Interviewer: How does a small helical binder hold a surface where charged side chains and histidines lie beside greasy strands? The target is a DUF4258 domain-containing protein from Cyanophyceae.

Its sequence is: MTQHLSDYQNRSIRLSKERLAHILEHPEMVELASQIAKVLQEPQVVRQSSSDRRVQLYYCYYEQSMVGAKWLCVVVKHLPDDALIITAYLTDKIKQGVDLWQNQ

The starting minibinder is: RSSEEYQLEQLASGFLAYIEDQGISKEEAAIDAGLDEFLKMLGDNNDVDREKLLAVVRRKLAQ

In silico complex, binder last:
């Protein structure tokens, strides 16, 4: 079963059950699963991947995860007729890329 | 478990999902090349130990 989530520009982003299962294999990500939708809808930063222009990286900072203060990065591939979440993970640093969006 | 270990596990799981969606072969050479493409896509060039990540990927594939 595939979910459809909306991003900050009202684009529909697919999240497959299989992809969600891979993300949720990790206990620290289980607590953040509900935040994936929020990161897409209200990202603090969105970067375009420099190596694949179809890929955008959505970030929100999460001060109190199981593993400390981390950025939650949701990786989305945008195609002409589709958009899908590739993965989500926690990171200490926002990755290099073209800055597409900053919230305030 | 260290912050590096958490990140390596998360990225390895993400990479395995990525190769399933892309239809990338699980052969050693294809995994090696596919991991490079995955990391380039993420723009990460500073804090991920590629060899450690590859080792985690291989361990997960063996399970």
């Amino acid at each position: 079963m595939t979910q459809h989530l909306s991003d900050y520009q009202n684009r529909s982003i697919r999240l497959s059950k299989e992809r969600l299962a891979h993300i949720l294999e990790h206990p620290e990500m289980v607590e953040l699963a509900s935040q994936i939708a929020k990161v897409l809808q209200e990202p603090q930063v969105v970067r375009q991947s420099s190596s694949d222009r179809r890929v955008q990286l959505y970030y929100c900072y999460y001060e109190q995860s199981m593993v400390g203060a981390k950025w939650l990065c949701v990786v989305v591939k945008h195609l002409p007729d589709d958009a899908l979440i590739i993965t989500a993970y926690l990171t200490d640093k926002i990755k290099q890329g073209v800055d597409l969006w900053q919230n305030q | 478990r260290s912050s590096e270990e958490y990140q390596l596990e998360q990225l390895a799981s993400g990479f395995l999902a990525y190769i399933e969606d892309q239809g990338i072969s699980k052969e050693e050479a294809a995994i090696d090349a596919g991991l490079d493409e995955f990391l380039k896509m993420l723009g990460d060039n500073n804090d991920v130990d590629r060899e450690k990540l590859l080792a985690v990927v291989r361990r997960k594939l063996a399970q």

Designer: It has to cover the nonpolar patches while giving buried polar groups new partners. All structures and outcomes here are computed, so real binding may differ. Each candidate is compared with the baseline, the best design up to that point.

Interviewer: Is the binder tighter or looser with Asp21Trp?

Designer: Much looser, by prediction. Asp21, in the binder's first helix, forms a salt bridge with target Arg19. Tryptophan removes the charge and adds bulk, either of which could hurt, and the variant cannot be placed reliably.

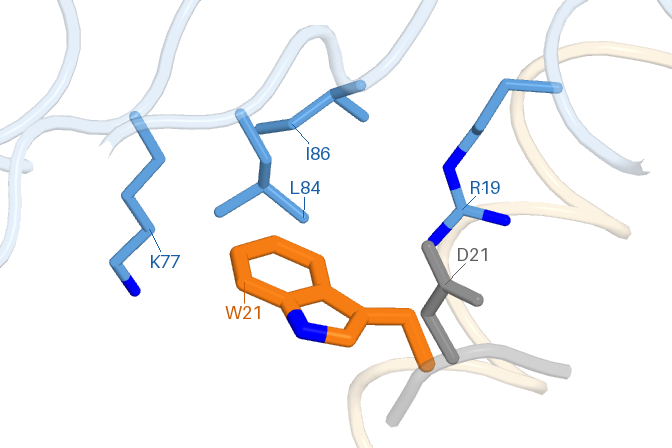
Asp21Trp near target Arg19, Lys77, Leu84 and Ile86, with the old side chain gray, the new one orange and target residues blue. Dashes in these pictures mark polar contacts in a single prediction; the description keeps to bonds found in a majority of the models.

Interviewer: Does Gln7Asp + Glu9Ala + Ala17Ile impair binding?

Designer: Yes, severely, the model predicts. In the baseline's first helix, Gln7 hydrogen-bonds to target Thr91, the Glu9 backbone bonds to target His26, and Ala17 nestles against target Arg19 and His22. Isoleucine might crowd that spot, but no dependable complex emerges and the substitutions cannot be separated.

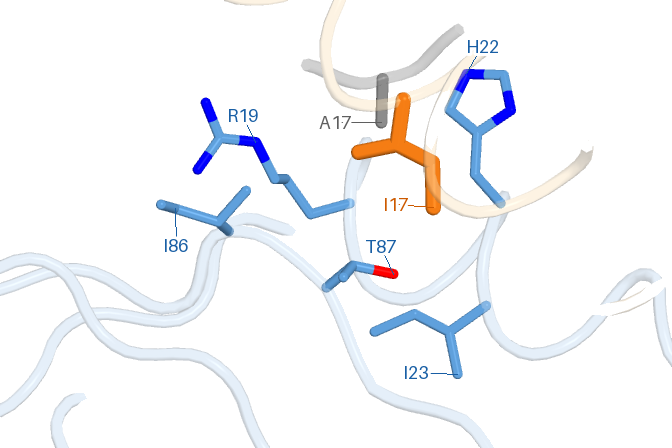
Ala17Ile beside target Arg19, His22, Ile23, Ile86 and Thr87.

Interviewer: What does Ala17Leu + Asp21Glu + Lys40His do to affinity?

Designer: It lowers predicted affinity. Binder positions 17 and 21 both grow where they meet target Arg19, which may cause crowding. Lys40, in the binder's second helix, bonds to target Ser51 through its backbone. The new arrangement is too uncertain to assign blame.

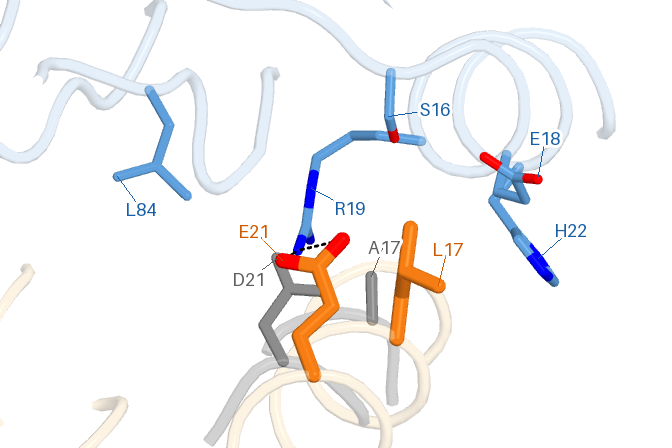
Ala17Leu + Asp21Glu near target Ser16, Glu18, Arg19, His22 and Leu84.

Interviewer: Would you anticipate weaker binding with Val56Ala?

Designer: Yes, far weaker binding is expected, with no trustworthy placement. Val56 sits in the binder's third helix without lasting target contact, so the contacts don't explain this. A smaller side chain might disturb the binder's own packing.

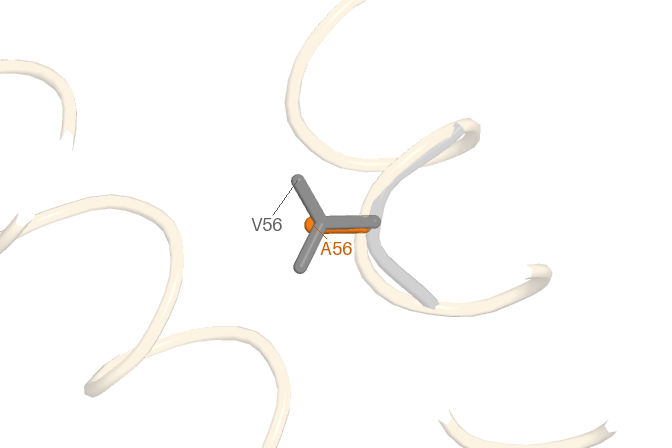
Val56Ala laid onto the baseline pose, with no target residue close enough to draw.

Interviewer: Is binding lost with Tyr6Glu + Met41Asp + Asp44Asn?

Designer: Yes, predicted binding falls sharply. Binder Tyr6 rests against target Glu28 and Val67, Met41 covers target Val55 and Ile86, and loop residue Asp44 pairs with target Lys95. Putting acids on nonpolar patches while neutralizing a salt bridge plausibly costs a lot, though the new geometry is unresolved.

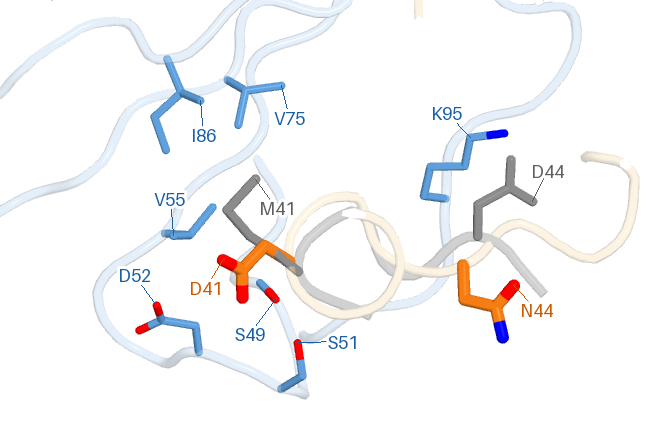
Met41Asp + Asp44Asn laid onto the baseline pose, near target Ser49, Ser51, Val55, Ile86 and Lys95.

Interviewer: Is the binder improved by Gln7Met + Val56Ala?

Designer: It appears so in the predictions. Binder position 7 trades its hydrogen bond to target Thr91 for contact with target Tyr89, whose ring suits a flexible, nonpolar methionine. Binder Phe38 also reaches target Thr87, while Ala56 stays off the interface. Since Val56Ala alone fares badly, Met7 seems to make the difference. Both substitutions enter the baseline.

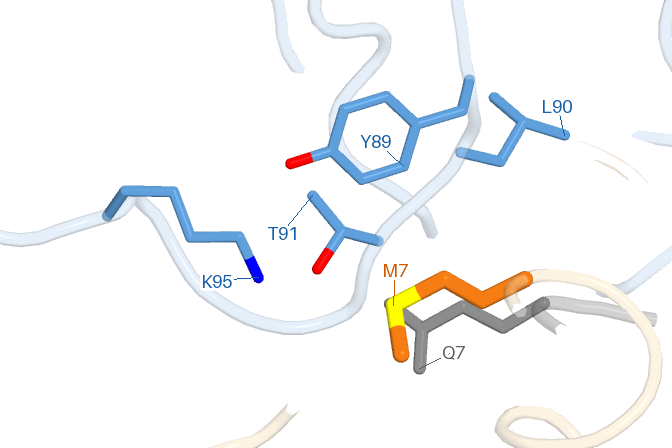
Gln7Met beside target Tyr89, Leu90, Thr91 and Lys95.

Interviewer: Is Gln10Asn + Met41Glu + Asp47Gln tighter or looser?

Designer: It is modelled as far looser, without a settled pose. Binder Gln10 hydrogen-bonds to target Glu28 and the backbone of target Leu90, a span asparagine may be too short for. Glu41 brings charge to the target's Val55 and Ile86 patch, and Gln47 gives up the charge that pairs with target Lys95. Any could contribute.

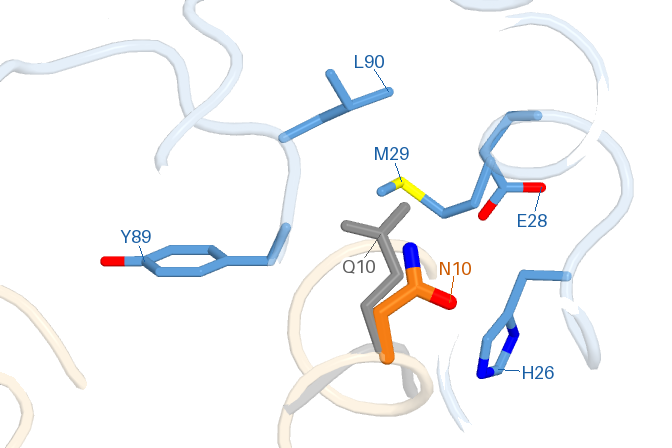
Gln10Asn laid onto the baseline pose, among target His26, Glu28, Met29, Tyr89 and Leu90.

Interviewer: Does Ala17Gly impair binding?

Designer: No, it greatly improves predicted binding and is carried forward. The alanine presses against target Arg19 and His22, whereas glycine makes a backbone hydrogen bond to that arginine. Binder Asp44 gains a backbone bond to target Ser50, and Asp47 a salt bridge to target Lys93. Glycine usually destabilizes helices, but removing the methyl may let this one sit better.

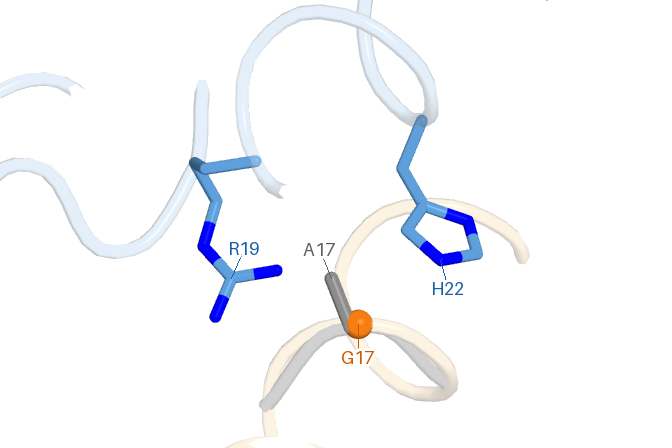
Ala17Gly facing target Arg19 and His22.

Interviewer: Tell me what Tyr6Leu does to affinity.

Designer: It leaves computed affinity about unchanged. Leucine touches target Glu28 and Val67 just as tyrosine does, suggesting that the aromatic ring is dispensable. The baseline keeps Tyr6.

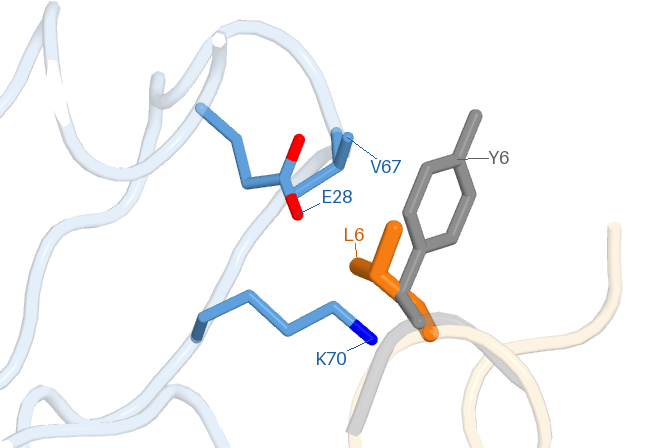
Tyr6Leu near target Glu28, Val67 and Lys70.

Interviewer: Would you expect Tyr6Arg + Lys40Arg + Met41Ala to bind less well?

Designer: Yes, weaker binding is anticipated. Both arginines retain their predecessors' contacts, but binder Ala41 no longer reaches target Val55 and Ile86. Uncovering that greasy patch is a likely cause, though it isn't tested alone.

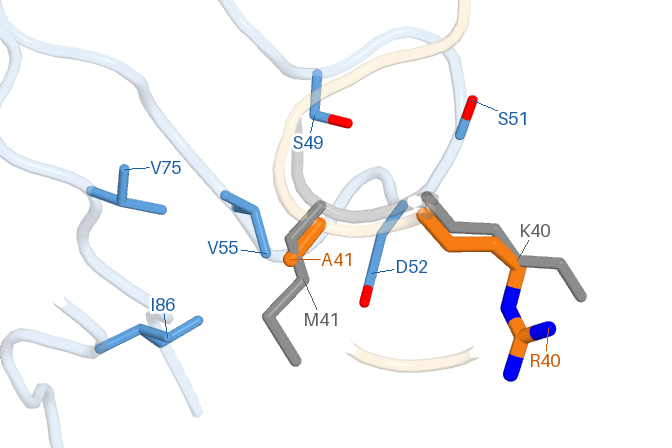
Met41Ala + Lys40Arg near target Ser49, Ser51, Val55 and Ile86.

Interviewer: Is binding lost with Tyr18Glu + Gln22Glu + Lys40Arg?

Designer: No, a gain is predicted. In the binder's first helix, Tyr18 only grazes target Arg19 and Ile86, and Gln22 has no persistent partner. As glutamates, both form salt bridges with target Arg19, while binder Arg40 preserves the contacts with target Ser49 and Ser51. Charge pairing is a reasonable explanation, but the credit belongs to the set, and all three join the baseline.

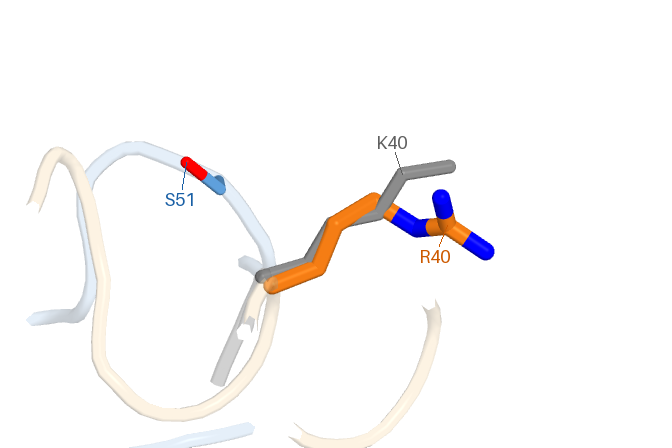
Lys40Arg beside target Ser51.

Interviewer: Does Leu11Met + Asp47Tyr improve the binder?

Designer: It appears not; predicted binding worsens greatly. Binder position 11 still meets target Tyr89, and loop position 47 still meets target Lys93, though without a negative charge. Elsewhere, binder Ser3 loses its bond to target Lys70 and Phe38 leaves target Thr87, so the binder may sit differently.

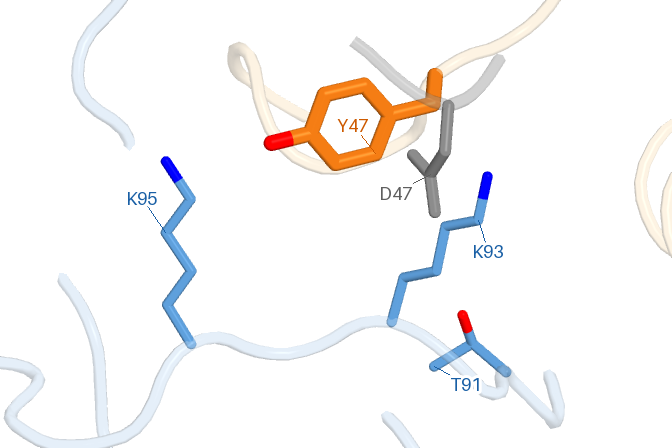
Asp47Tyr near target Thr91, Lys93 and Lys95.

Interviewer: Is Tyr6Trp a tighter or a looser binder?

Designer: Far looser, according to the model. Tryptophan still touches target Glu28 and Val67, but distant backbone bonds from binder Gly43 and Asp44 to target Ser49 and Ser50 disappear. Since leucine is tolerated here, I infer that the bigger ring nudges the binder out of position.

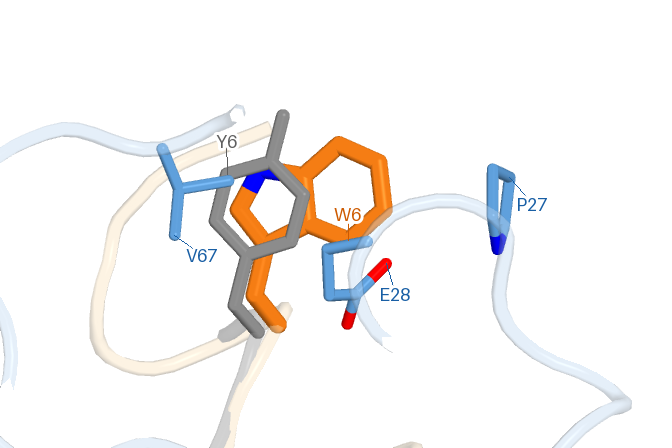
Tyr6Trp against target Pro27, Glu28 and Val67.

Interviewer: Does Glu9Arg + Leu11Phe impair binding?

Designer: Yes, predicted binding is heavily impaired. Binder Arg9 keeps the backbone bond to target His26, and Phe11 stays against target Tyr89, so the local contacts explain little. Binder Ser3 loses target Lys70 and Gln10 loses target Met29, perhaps because of the added bulk or reversed charge.

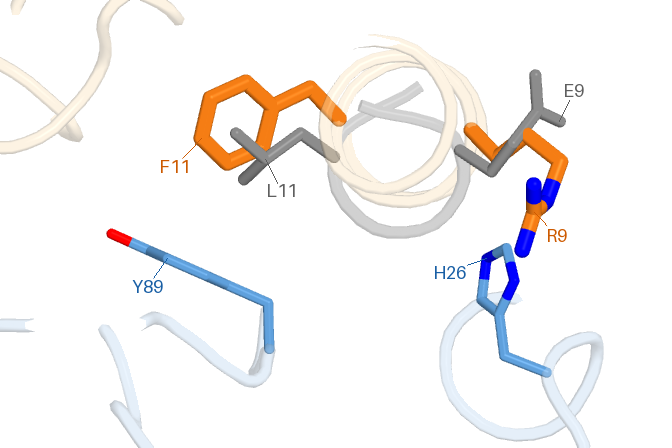
Leu11Phe + Glu9Arg with target His26 and Tyr89.

Interviewer: How does Gln10Arg + Leu11Phe + Glu22Val affect affinity?

Designer: Computed affinity drops steeply. Binder Arg10 finds hydrogen bonds to target His26 and the backbones of target Ile23 and Ala88, but abandons glutamine's bonds to target Glu28 and Leu90. Binder Phe11 remains on target Tyr89, while Val22 forfeits the salt bridge to target Arg19. The new bonds apparently fail to compensate for the combined changes.

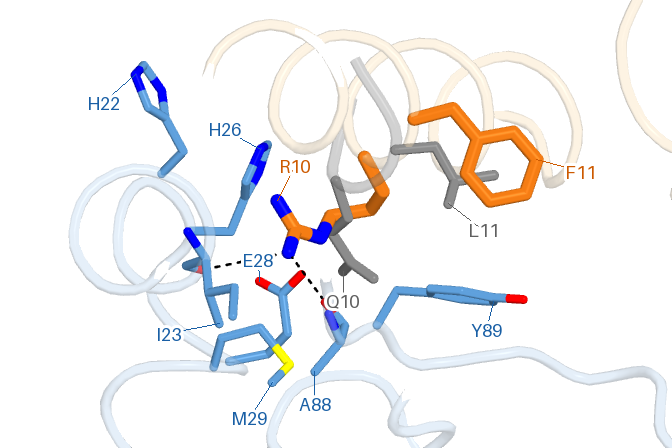
Gln10Arg + Leu11Phe near target Ile23, His26, Glu28, Ala88 and Tyr89.

Interviewer: Should we anticipate weaker binding from Glu18Asp + Met41Tyr?

Designer: Yes, much weaker binding is expected. Binder Asp18 maintains the salt bridge to target Arg19. Binder Tyr41 touches target Asp52 and Val55 but loses methionine's contact with target Ile86 and its backbone bond to target Ser49. A rigid ring may fit poorly there, although the shorter acid could also matter.

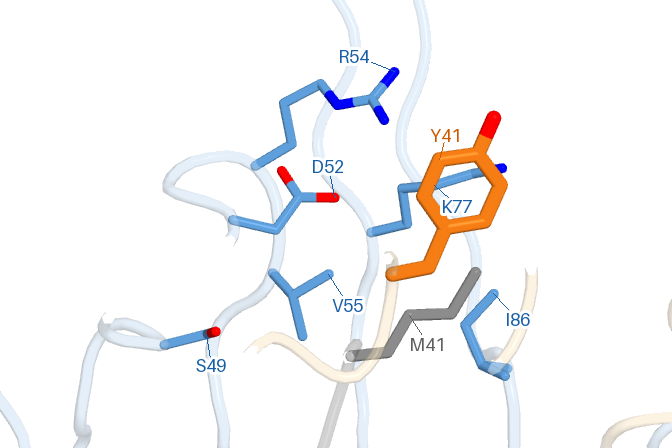
Met41Tyr among target Ser49, Asp52, Val55 and Ile86.

Interviewer: Is binding lost with Glu9Val?

Designer: Yes, the predicted decline is large, and the binder's position becomes uncertain. Binder Glu9 bonds to target His26 through its backbone, which valine also has, so that contact doesn't explain it. Valine's poorer fit in helices, or the missing charge, might.

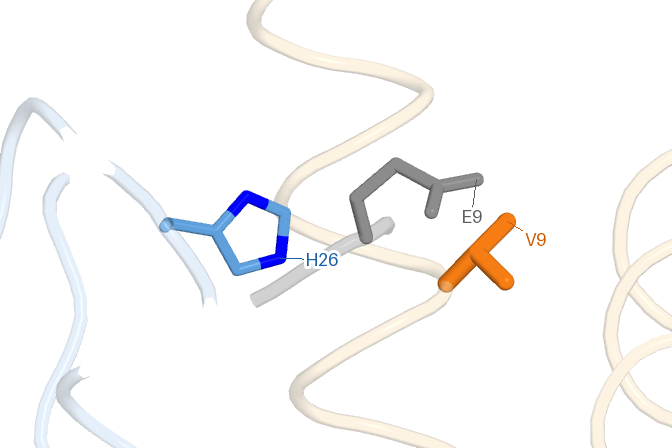
Glu9Val beside target His26.

Interviewer: Which design comes out best overall?

Designer: The one carrying Gln7Met + Ala17Gly + Tyr18Glu + Gln22Glu + Lys40Arg + Val56Ala. It is predicted to bind far better than the start, with a confidently modelled interface.

Its sequence is: RSSEEYMLEQLASGFLGEIEDEGISKEEAAIDAGLDEFLRMLGDNNDVDREKLLAAVRRKLAQ

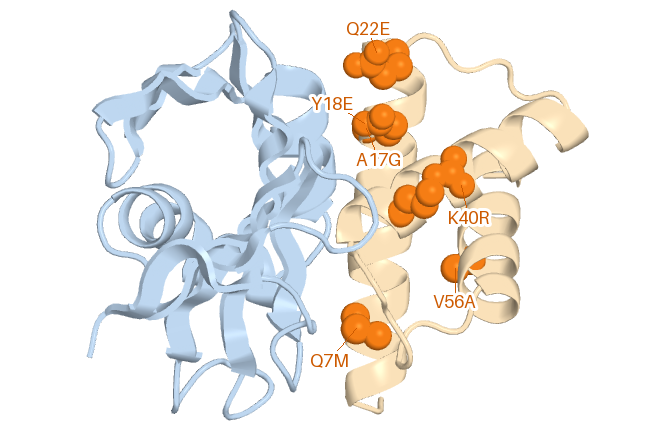
The final complex, with the target pale blue, the binder pale orange and side chains that differ from the start as orange spheres.

Interviewer: So what does this target want from a binder?

Designer: The predictions favor acids at binder positions 18, 21 and 22 around target Arg19, with glycine at 17 leaving room. They favor binder Met7 and Leu11 on target Tyr89, and tyrosine or leucine at binder position 6 against target Val67. Binder Gln10 and Ser13 supply hydrogen bonds around target Glu25, His26 and Glu28. In the binder's second helix, Phe38, Met41 and Leu42 cover the target's strands, while the backbone from Arg40 into the next loop holds target Ser49 and Ser50.

They disfavor tryptophan at binder positions 6 and 21, and valine at 9. More tentatively, because these appear only in combinations, avoid enlarging position 17, replacing Gln10, Leu11 or Asp47, or making position 41 acidic, tiny or aromatic.